Nanobody replacements against a Burkholderiaceae cupin

The surface this nanobody covers is made mostly of loops, along with a short stretch of strand and a bit of helix. It belongs to a cupin type-2 domain-containing protein from Burkholderiaceae.

Target sequence: MLIQWDDLPQGSAPRPGMSRKTVCGEQMSAMWVETSPATVFDGRLHHHPHEQMLLVIDGTVSVQIEDDVVHAEPGQLVYFRPMSRHAVVGVGPQGARYYELSAPARIDQLPGWVAGSALRY

Starting nanobody: QVQLQESGGGLVQAGGSLRLSCAASGRTFRIIAMGWFRQAPGKEREFVATILRYSGFSYYTDSVKGRFTISRDNAKNTVYLQMNSLKPDDTAVYYCAALATFDYETGTFSQKFYWGQGTQVTVSS

The two are predicted to dock like this:
Amino acid sequence: MLIQWDDLPQGSAPRPGMSRKTVCGEQMSAMWVETSPATVFDGRLHHHPHEQMLLVIDGTVSVQIEDDVVHAEPGQLVYFRPMSRHAVVGVGPQGARYYELSAPARIDQLPGWVAGSALRY
Amino acid sequence: QVQLQESGGGLVQAGGSLRLSCAASGRTFRIIAMGWFRQAPGKEREFVATILRYSGFSYYTDSVKGRFTISRDNAKNTVYLQMNSLKPDDTAVYYCAALATFDYETGTFSQKFYWGQGTQVTVSS
Repeated sequence: MLIQWDDLPQGSAPRPGMSRKTVCGEQMSAMWVETSPATVFDGRLHHHPHEQMLLVIDGTVSVQIEDDVVHAEPGQLVYFRPMSRHAVVGVGPQGARYYELSAPARIDQLPGWVAGSALRY
Repeated sequence: QVQLQESGGGLVQAGGSLRLSCAASGRTFRIIAMGWFRQAPGKEREFVATILRYSGFSYYTDSVKGRFTISRDNAKNTVYLQMNSLKPDDTAVYYCAALATFDYETGTFSQKFYWGQGTQVTVSS
């Protein structure tokens, strides 16, 4: 079935200039993220048992993985091992649009279901 | 289209244990997660624990981590909450909840929560 992102509510704790929407399936989830360049990232690394990928559609996304920072461009994919420490630390001067894919599903990203996060700091 | 029935609540002394059960019926194939929330008098409902149906991955609120264990029996569409080392602050009505998504029979998408009627847990000092 086709998912229409416009029909979905914002996820929990959106930042100014950011839109995040999540769809959870049986085994995996997808989060669609749109940011402006004004979005402020706290840079706080987190980890979780979920395997994760970040796919950039438009703009640039700066990601810290352990001690390394990478700058992903459209069409590039960032892979996160389970339990790796990581965070999005910034976006380019025109913002960004990207997916975050996770397995198992990140139901903690859905509004109203889980008040506690699956993330560890 | 999903009905939830809790059981196992009651009165227990501090330090004691209880095991809650929640059985789901109806269109249970839509369920991807089940869990427990609680509401103490004069407080808002808060998350306690959840378990993903297929992976078995579980989340806990910090105040119960290490004391409570959520588990599932998918063949019975049932989740359990084992509550050990109970404290008076755990006193609340405990609600079972289920997260349902895709309805593959109708080809529709929704992310919908279903709630039970609640079961009282009272922890005396």

Every structure and binding effect here is a computational prediction, not a measurement. Numbering is sequential along each chain, with no antibody scheme. Each design is compared with the parent sequence, meaning the best one so far, and its replacements carry forward only if it takes over that role.

Note re M34I: predicted affinity for the target stays about the same. In CDR1, both methionine and isoleucine only graze the target's Trp113, so there seems little to gain or lose. The parent sequence keeps Met34.

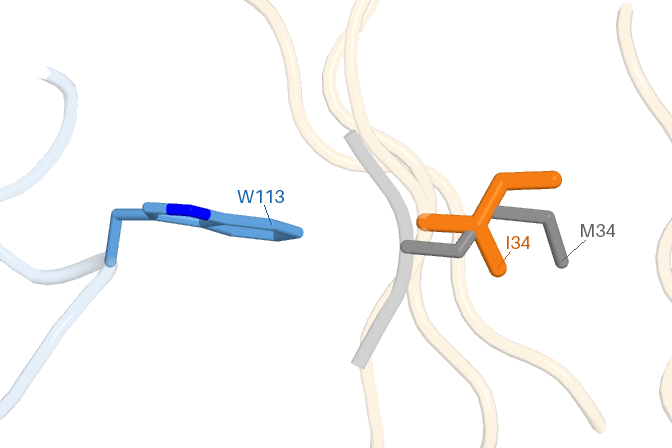
M34I beside Trp113, with the old side chain gray, the new one orange and target residues blue, as in all the close-ups. Here and below, any dashes link polar atoms that lie close in one sampled model; some don't hold up in repeat predictions, and the text doesn't count them.

The annotation for F57V is affinity-reducing, as modelled. Phe57 in CDR2 rests against the target's Pro49, His50 and Pro104, whereas valine merely brushes Pro104. The nanobody's Leu52 and Tyr59 also lose hold of target Ala105. Valine is probably too short to span this patch.

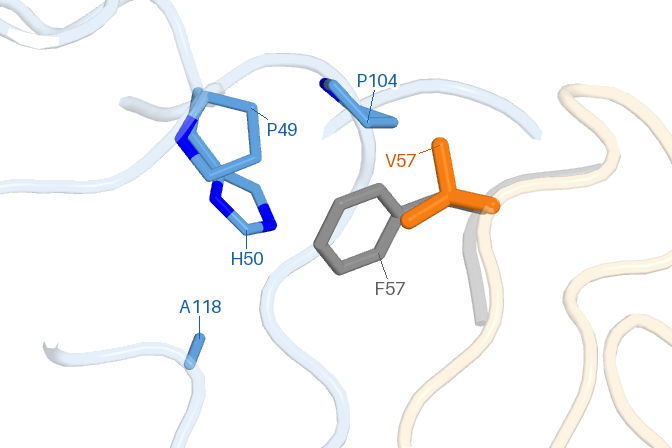
F57V with target residues Pro49, His50 and Pro104.

T50R gives a worse predicted binder. Thr50 in CDR2 touches the target's Ile107 and Trp113 and hydrogen-bonds to the latter. Arginine keeps the packing and bonds to the Gly116 backbone instead, but other CDR2 contacts with target Pro104 and Ala105 disappear. The long side chain may shift the loop, and a new salt bridge from nanobody Arg30 to target Glu26 does not compensate.

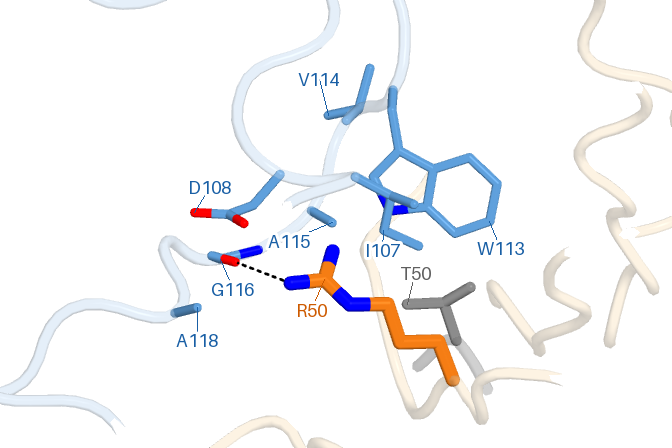
T50R with target residues Ile107, Trp113 and Gly116.

Note re F102T+Q111L: computed affinity weakens. Both positions are in CDR3. Threonine gives up Phe102's contact with target Met1. Leucine still meets target Leu110 but cannot make Gln111's hydrogen bonds to the backbone of Thr22 and Cys24. The nanobody's Leu99 also slips off Ile107 and Leu110. Either replacement could be responsible.

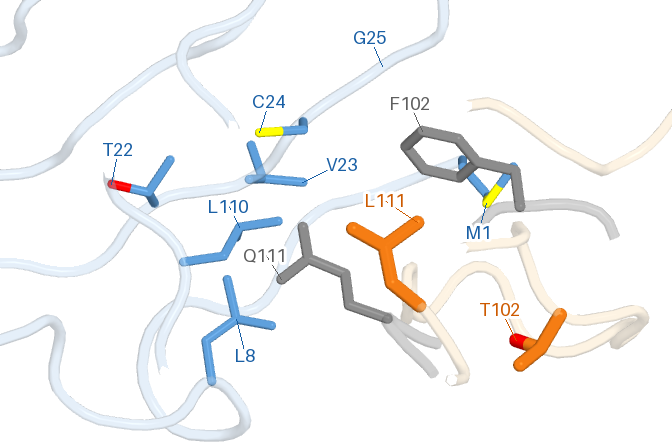
F102T+Q111L with target residues Met1, Thr22, Cys24 and Leu110.

A33I+T108Y is annotated as strongly affinity-reducing in the prediction. Ala33 in CDR1 only skims the target's Ile107 and Trp113, and Thr108 in CDR3 only skims Met1. Crowding by the larger side chains is possible, but with no reliable pose for this design, contacts cannot explain the result.

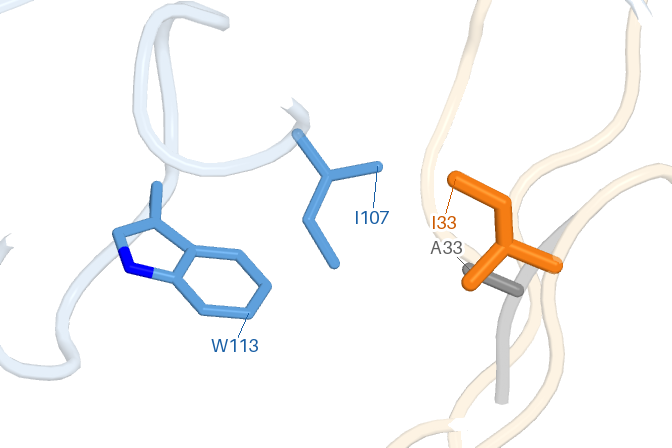
A33I, one replacement of the pair, with target residues Ile107 and Trp113.

A33Y+T50D: expect a worse binder. Tyr33 makes fuller contact with the target's Ile107 and Trp113 than alanine does, but Asp50 loses threonine's hydrogen bond and nearly all its packing. The nanobody's Tyr59 also loses its bonds to His50 and Ala105. A carboxylate beside hydrophobic residues is a plausible cost, though the pair does not isolate it.

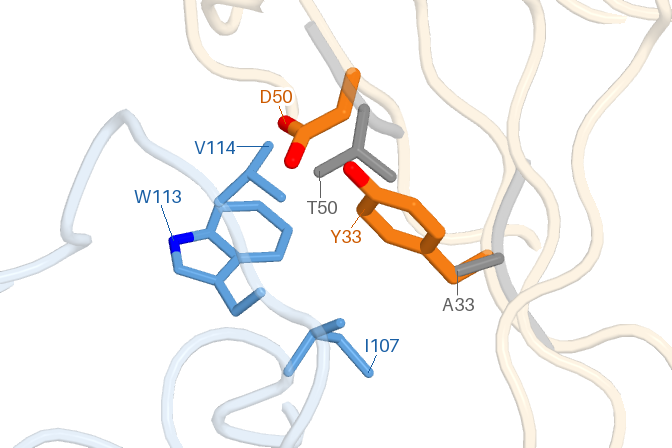
A33Y+T50D with target residues Ile107, Trp113 and Val114.

Note re I32Y+L52P: predicted affinity falls sharply. In the parent sequence, Ile32 of CDR1 lies on the target's Cys24 and Glu26, and Leu52 of CDR2 on Pro104, Ala105 and Ile107. The design has no trustworthy pose. Proline restricts the backbone and lacks leucine's reach, so it may disrupt CDR2.

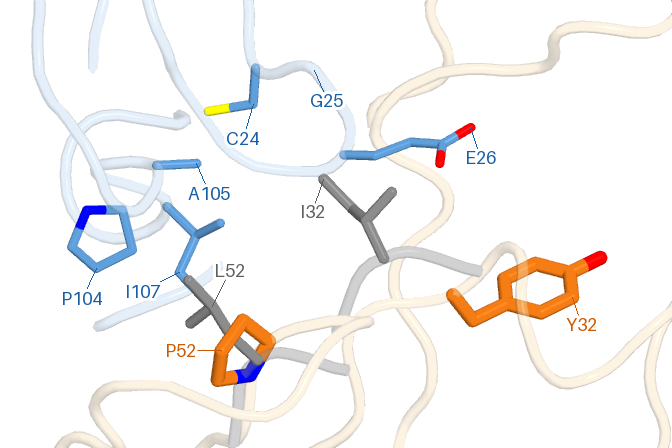
I32Y+L52P with target residues Cys24, Glu26, Pro104, Ala105 and Ile107.

For L99G+F102Y, the computed annotation is strongly affinity-reducing. Leu99 in CDR3 sits among the target's Ile107, Leu110 and Trp113, while Phe102 touches Met1. Glycine removes a hydrophobic side chain altogether and loosens the backbone, a more drastic change than tyrosine's added hydroxyl. That makes it the likelier cause, but no dependable pose emerges to check.

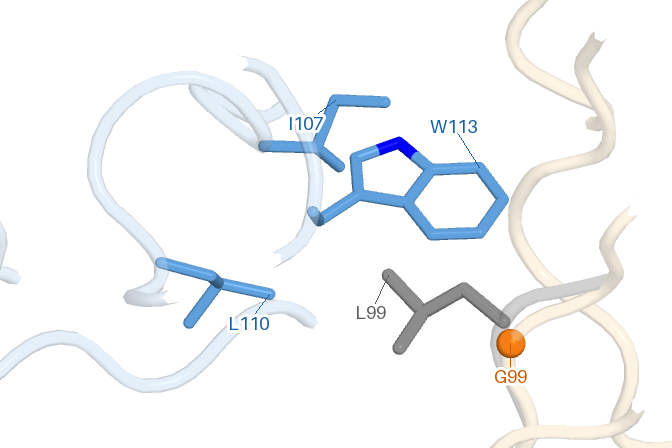
L99G, with the variant laid onto the earlier design's pose, beside target residues Ile107, Leu110 and Trp113.

I32Y+Q111I comes out as a worse predicted binder. Tyr32 keeps target Cys24, trades Glu26 for Gly25 and Ile107, and hydrogen-bonds to the Gly25 backbone. Ile111 drops glutamine's backbone bonds and moves from target Leu110 to Pro111. Meanwhile the nanobody's Leu52 loses Ala105 and Leu99 loses Leu110, so the new contacts may come at the expense of existing ones.

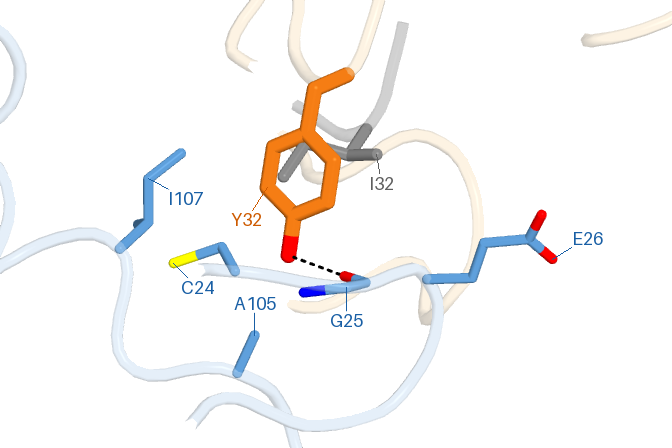
I32Y, one replacement of the pair, with target residues Cys24, Gly25, Glu26 and Ile107.

Note re Y59L+A98P: modelled affinity drops steeply. Tyr59 in CDR2 hydrogen-bonds to the target's His50 and Ala105 backbone and lies against Ile107, Asp108 and Ala118. Ala98 hardly reaches Trp113. Leucine cannot make those bonds, and proline could distort the base of CDR3, but the pose is too uncertain to apportion the loss.

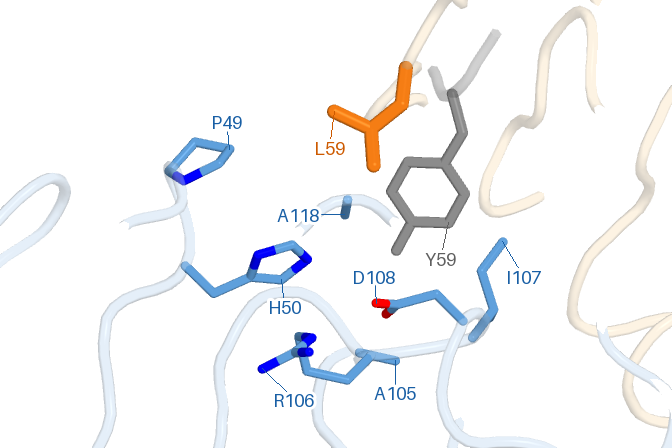
Y59L, one replacement of the pair, with target residues His50, Ala105, Ile107, Asp108 and Ala118.

The predicted annotation for A98S+L99R is strongly affinity-reducing. Serine is a small change at a marginal contact, whereas arginine brings a charge to where Leu99 meets the target's Ile107, Leu110 and Trp113. That looks unfavorable, although again the complex cannot be modelled with confidence.

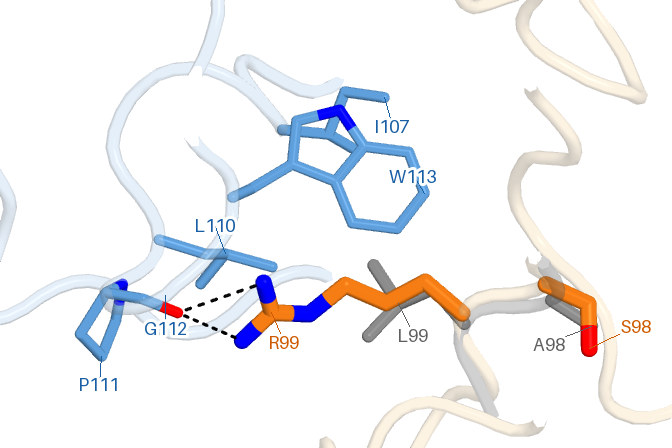
A98S+L99R with target residues Ile107, Leu110 and Trp113.

L52I: a worse binder by prediction. Isoleucine loses leucine's contact with target Ile107 and only grazes Pro104 and Ala105, and the nanobody's Tyr59 loses its bond to Ala105. The salt bridge from nanobody Arg30 to target Glu26 reappears without rescuing it. Since the two side chains are isomers, shape is the likely issue: isoleucine branches closer to the backbone.

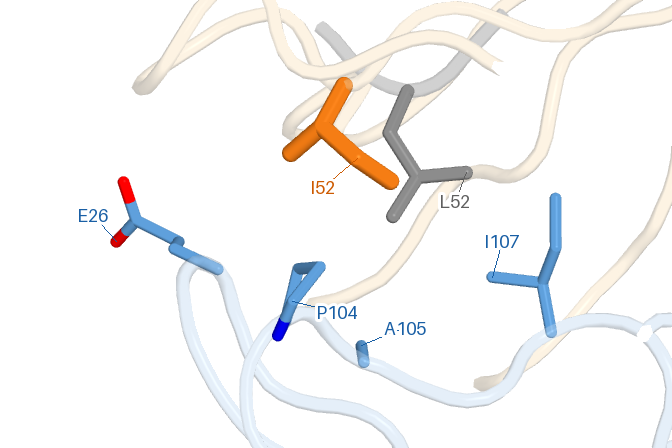
L52I with target residues Pro104, Ala105 and Ile107.

Note re Y59F+F113Y: expected affinity weakens. Phe59 keeps tyrosine's packing but has no hydroxyl for the target's His50 and Ala105. In CDR3, Tyr113 stays on target Trp113 and gains a bond to the Pro111 backbone, but leaves Gly112. The nanobody's Leu99 also loses Leu110. The new bond apparently does not cover the combined losses.

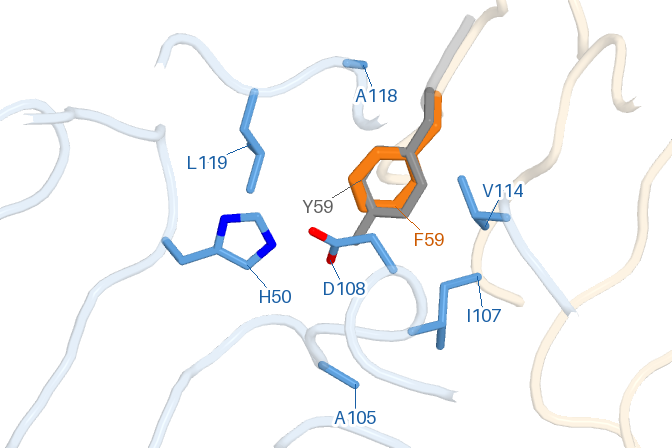
Y59F, one replacement of the pair, with target residues His50, Ala105, Ile107 and Asp108.

L99R alone earns a computed annotation of strongly affinity-reducing. Arginine still touches the target's Leu110 and Trp113 and bonds to the Pro111 backbone, but abandons Ile107. The nanobody's Ile32 comes off Cys24 and Glu26, and Gln111 loses its bond to Thr22. This replacement is therefore enough for a large predicted loss, probably because a long, charged side chain suits this hydrophobic spot poorly.

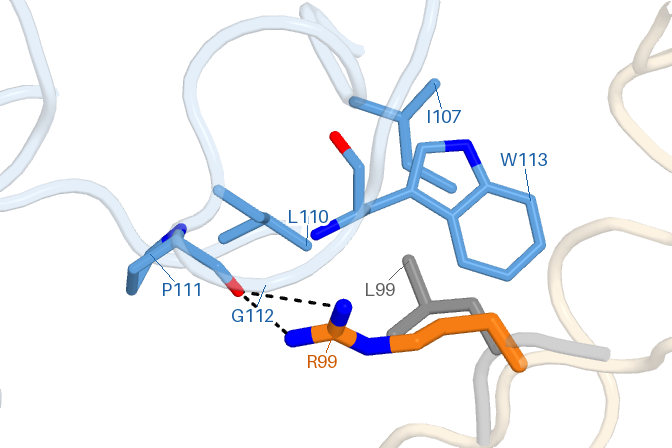
L99R with target residues Ile107, Leu110, Pro111 and Trp113.

Y54K+Q111I: a better predicted binder. Tyr54 in CDR2 simply leans on target Glu26, while lysine forms a salt bridge with it and also reaches Gln27. Ile111 trades glutamine's backbone bonds for hydrophobic contact with both Leu110 and Pro111. Nearby, the nanobody's Thr101 now bonds to the Cys24 backbone and Phe102 meets Gly25. Q111I also appears in a weaker design, so the charge pairing is a tempting explanation, but neither replacement is tested alone. This becomes the parent sequence.

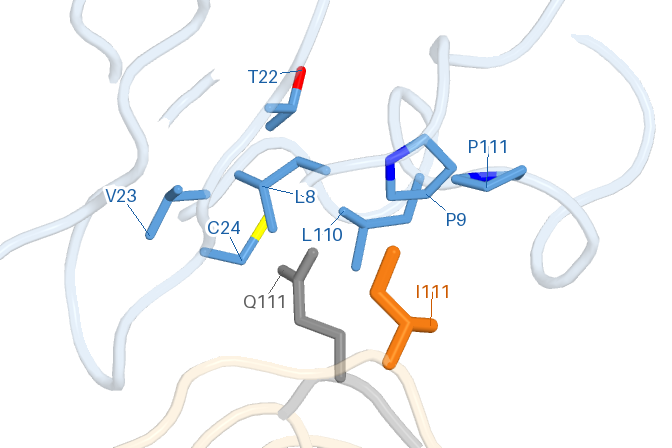
Q111I, one replacement of the pair, with target residues Thr22, Cys24, Leu110 and Pro111.

Note re Y59D+F109Y: predicted affinity improves. Asp59 gives up tyrosine's hydrogen bonds and packing for a salt bridge with target Arg120, something neither leucine nor phenylalanine can offer. In CDR3, Tyr109 keeps phenylalanine's contacts with target Leu8 and Val23, adds Ile3 and bonds to the Cys24 backbone. The nanobody's Thr50 loses its bond to Trp113, so that bond seems dispensable here. The credit cannot be divided, and both replacements join the parent sequence.

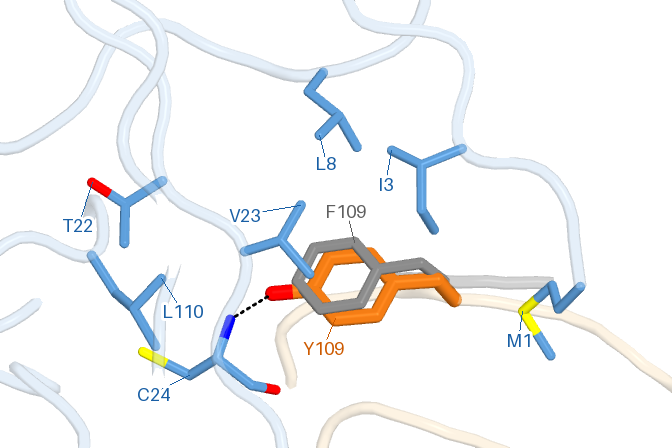
F109Y, one replacement of the pair, with target residues Ile3, Leu8, Val23 and Cys24.

F57L is annotated as affinity-enhancing in the model. Leucine covers the same target residues as phenylalanine: Pro49, His50 and Pro104. Elsewhere, the nanobody's Ser55 picks up Pro104, Lys54 regains Gln27 and Phe102 meets Cys24. Leucine may have the reach that valine lacks while letting its neighbors settle closer, though its own contacts do not explain the gain. It is carried forward.

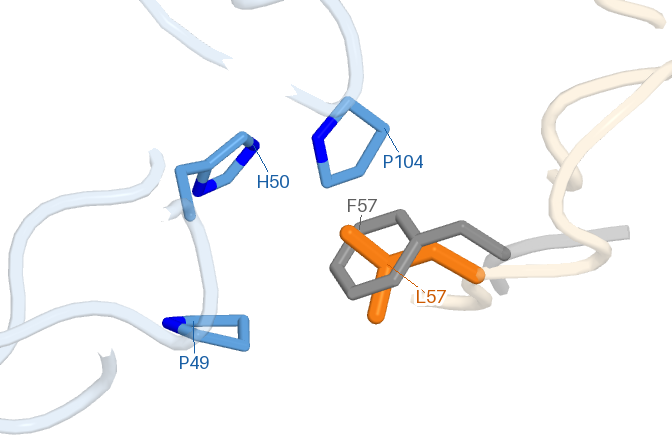
F57L with target residues Pro49, His50 and Pro104.

The best design overall is Y54K+F57L+Y59D+F109Y+Q111I, predicted to bind far better than the starting nanobody, with a confidently modelled interface.

Final sequence: QVQLQESGGGLVQAGGSLRLSCAASGRTFRIIAMGWFRQAPGKEREFVATILRKSGLSDYTDSVKGRFTISRDNAKNTVYLQMNSLKPDDTAVYYCAALATFDYETGTYSIKFYWGQGTQVTVSS

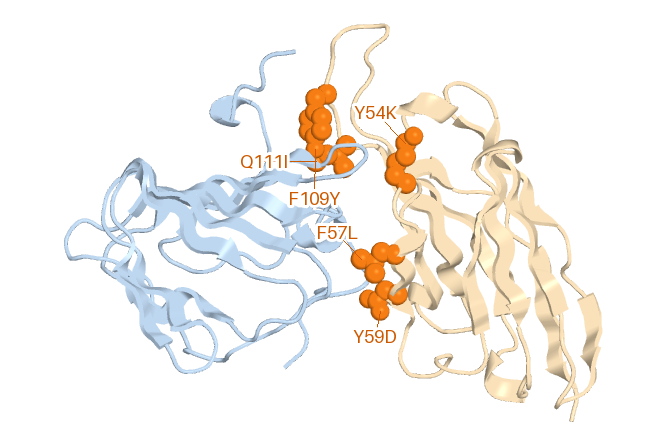
The whole final complex, with the target pale blue, the nanobody pale orange and side chains that differ from the start as orange spheres.

What the predictions favor against this target is well-fitted hydrophobic packing supported by complementary charges. On the nanobody, keep Leu99 against the target's Ile107 and Leu110, and Leu52 against Pro104 and Ile107. Position 57 does best with leucine on Pro49, His50 and Pro104. Thr50 and Phe113 cover target Trp113, while Phe102 and Tyr109 present aromatic rings to the patch around Ile3 and Val23, with Tyr109 also bonding to the Cys24 backbone. Ile111 suits Leu110 and Pro111 in this combination.

The favored charges are Lys54 facing target Glu26 and Asp59 facing target Arg120, although each is tested only alongside another replacement, and the nanobody's Lys65 sits near Arg120 as a possible source of repulsion. The predictions argue against arginine at 50 or 99, isoleucine at 52 and valine at 57. On weaker evidence from paired replacements, they also discourage glycine at 99, proline at 52 or 98, aspartate at 50 and extra bulk at 32 or 33.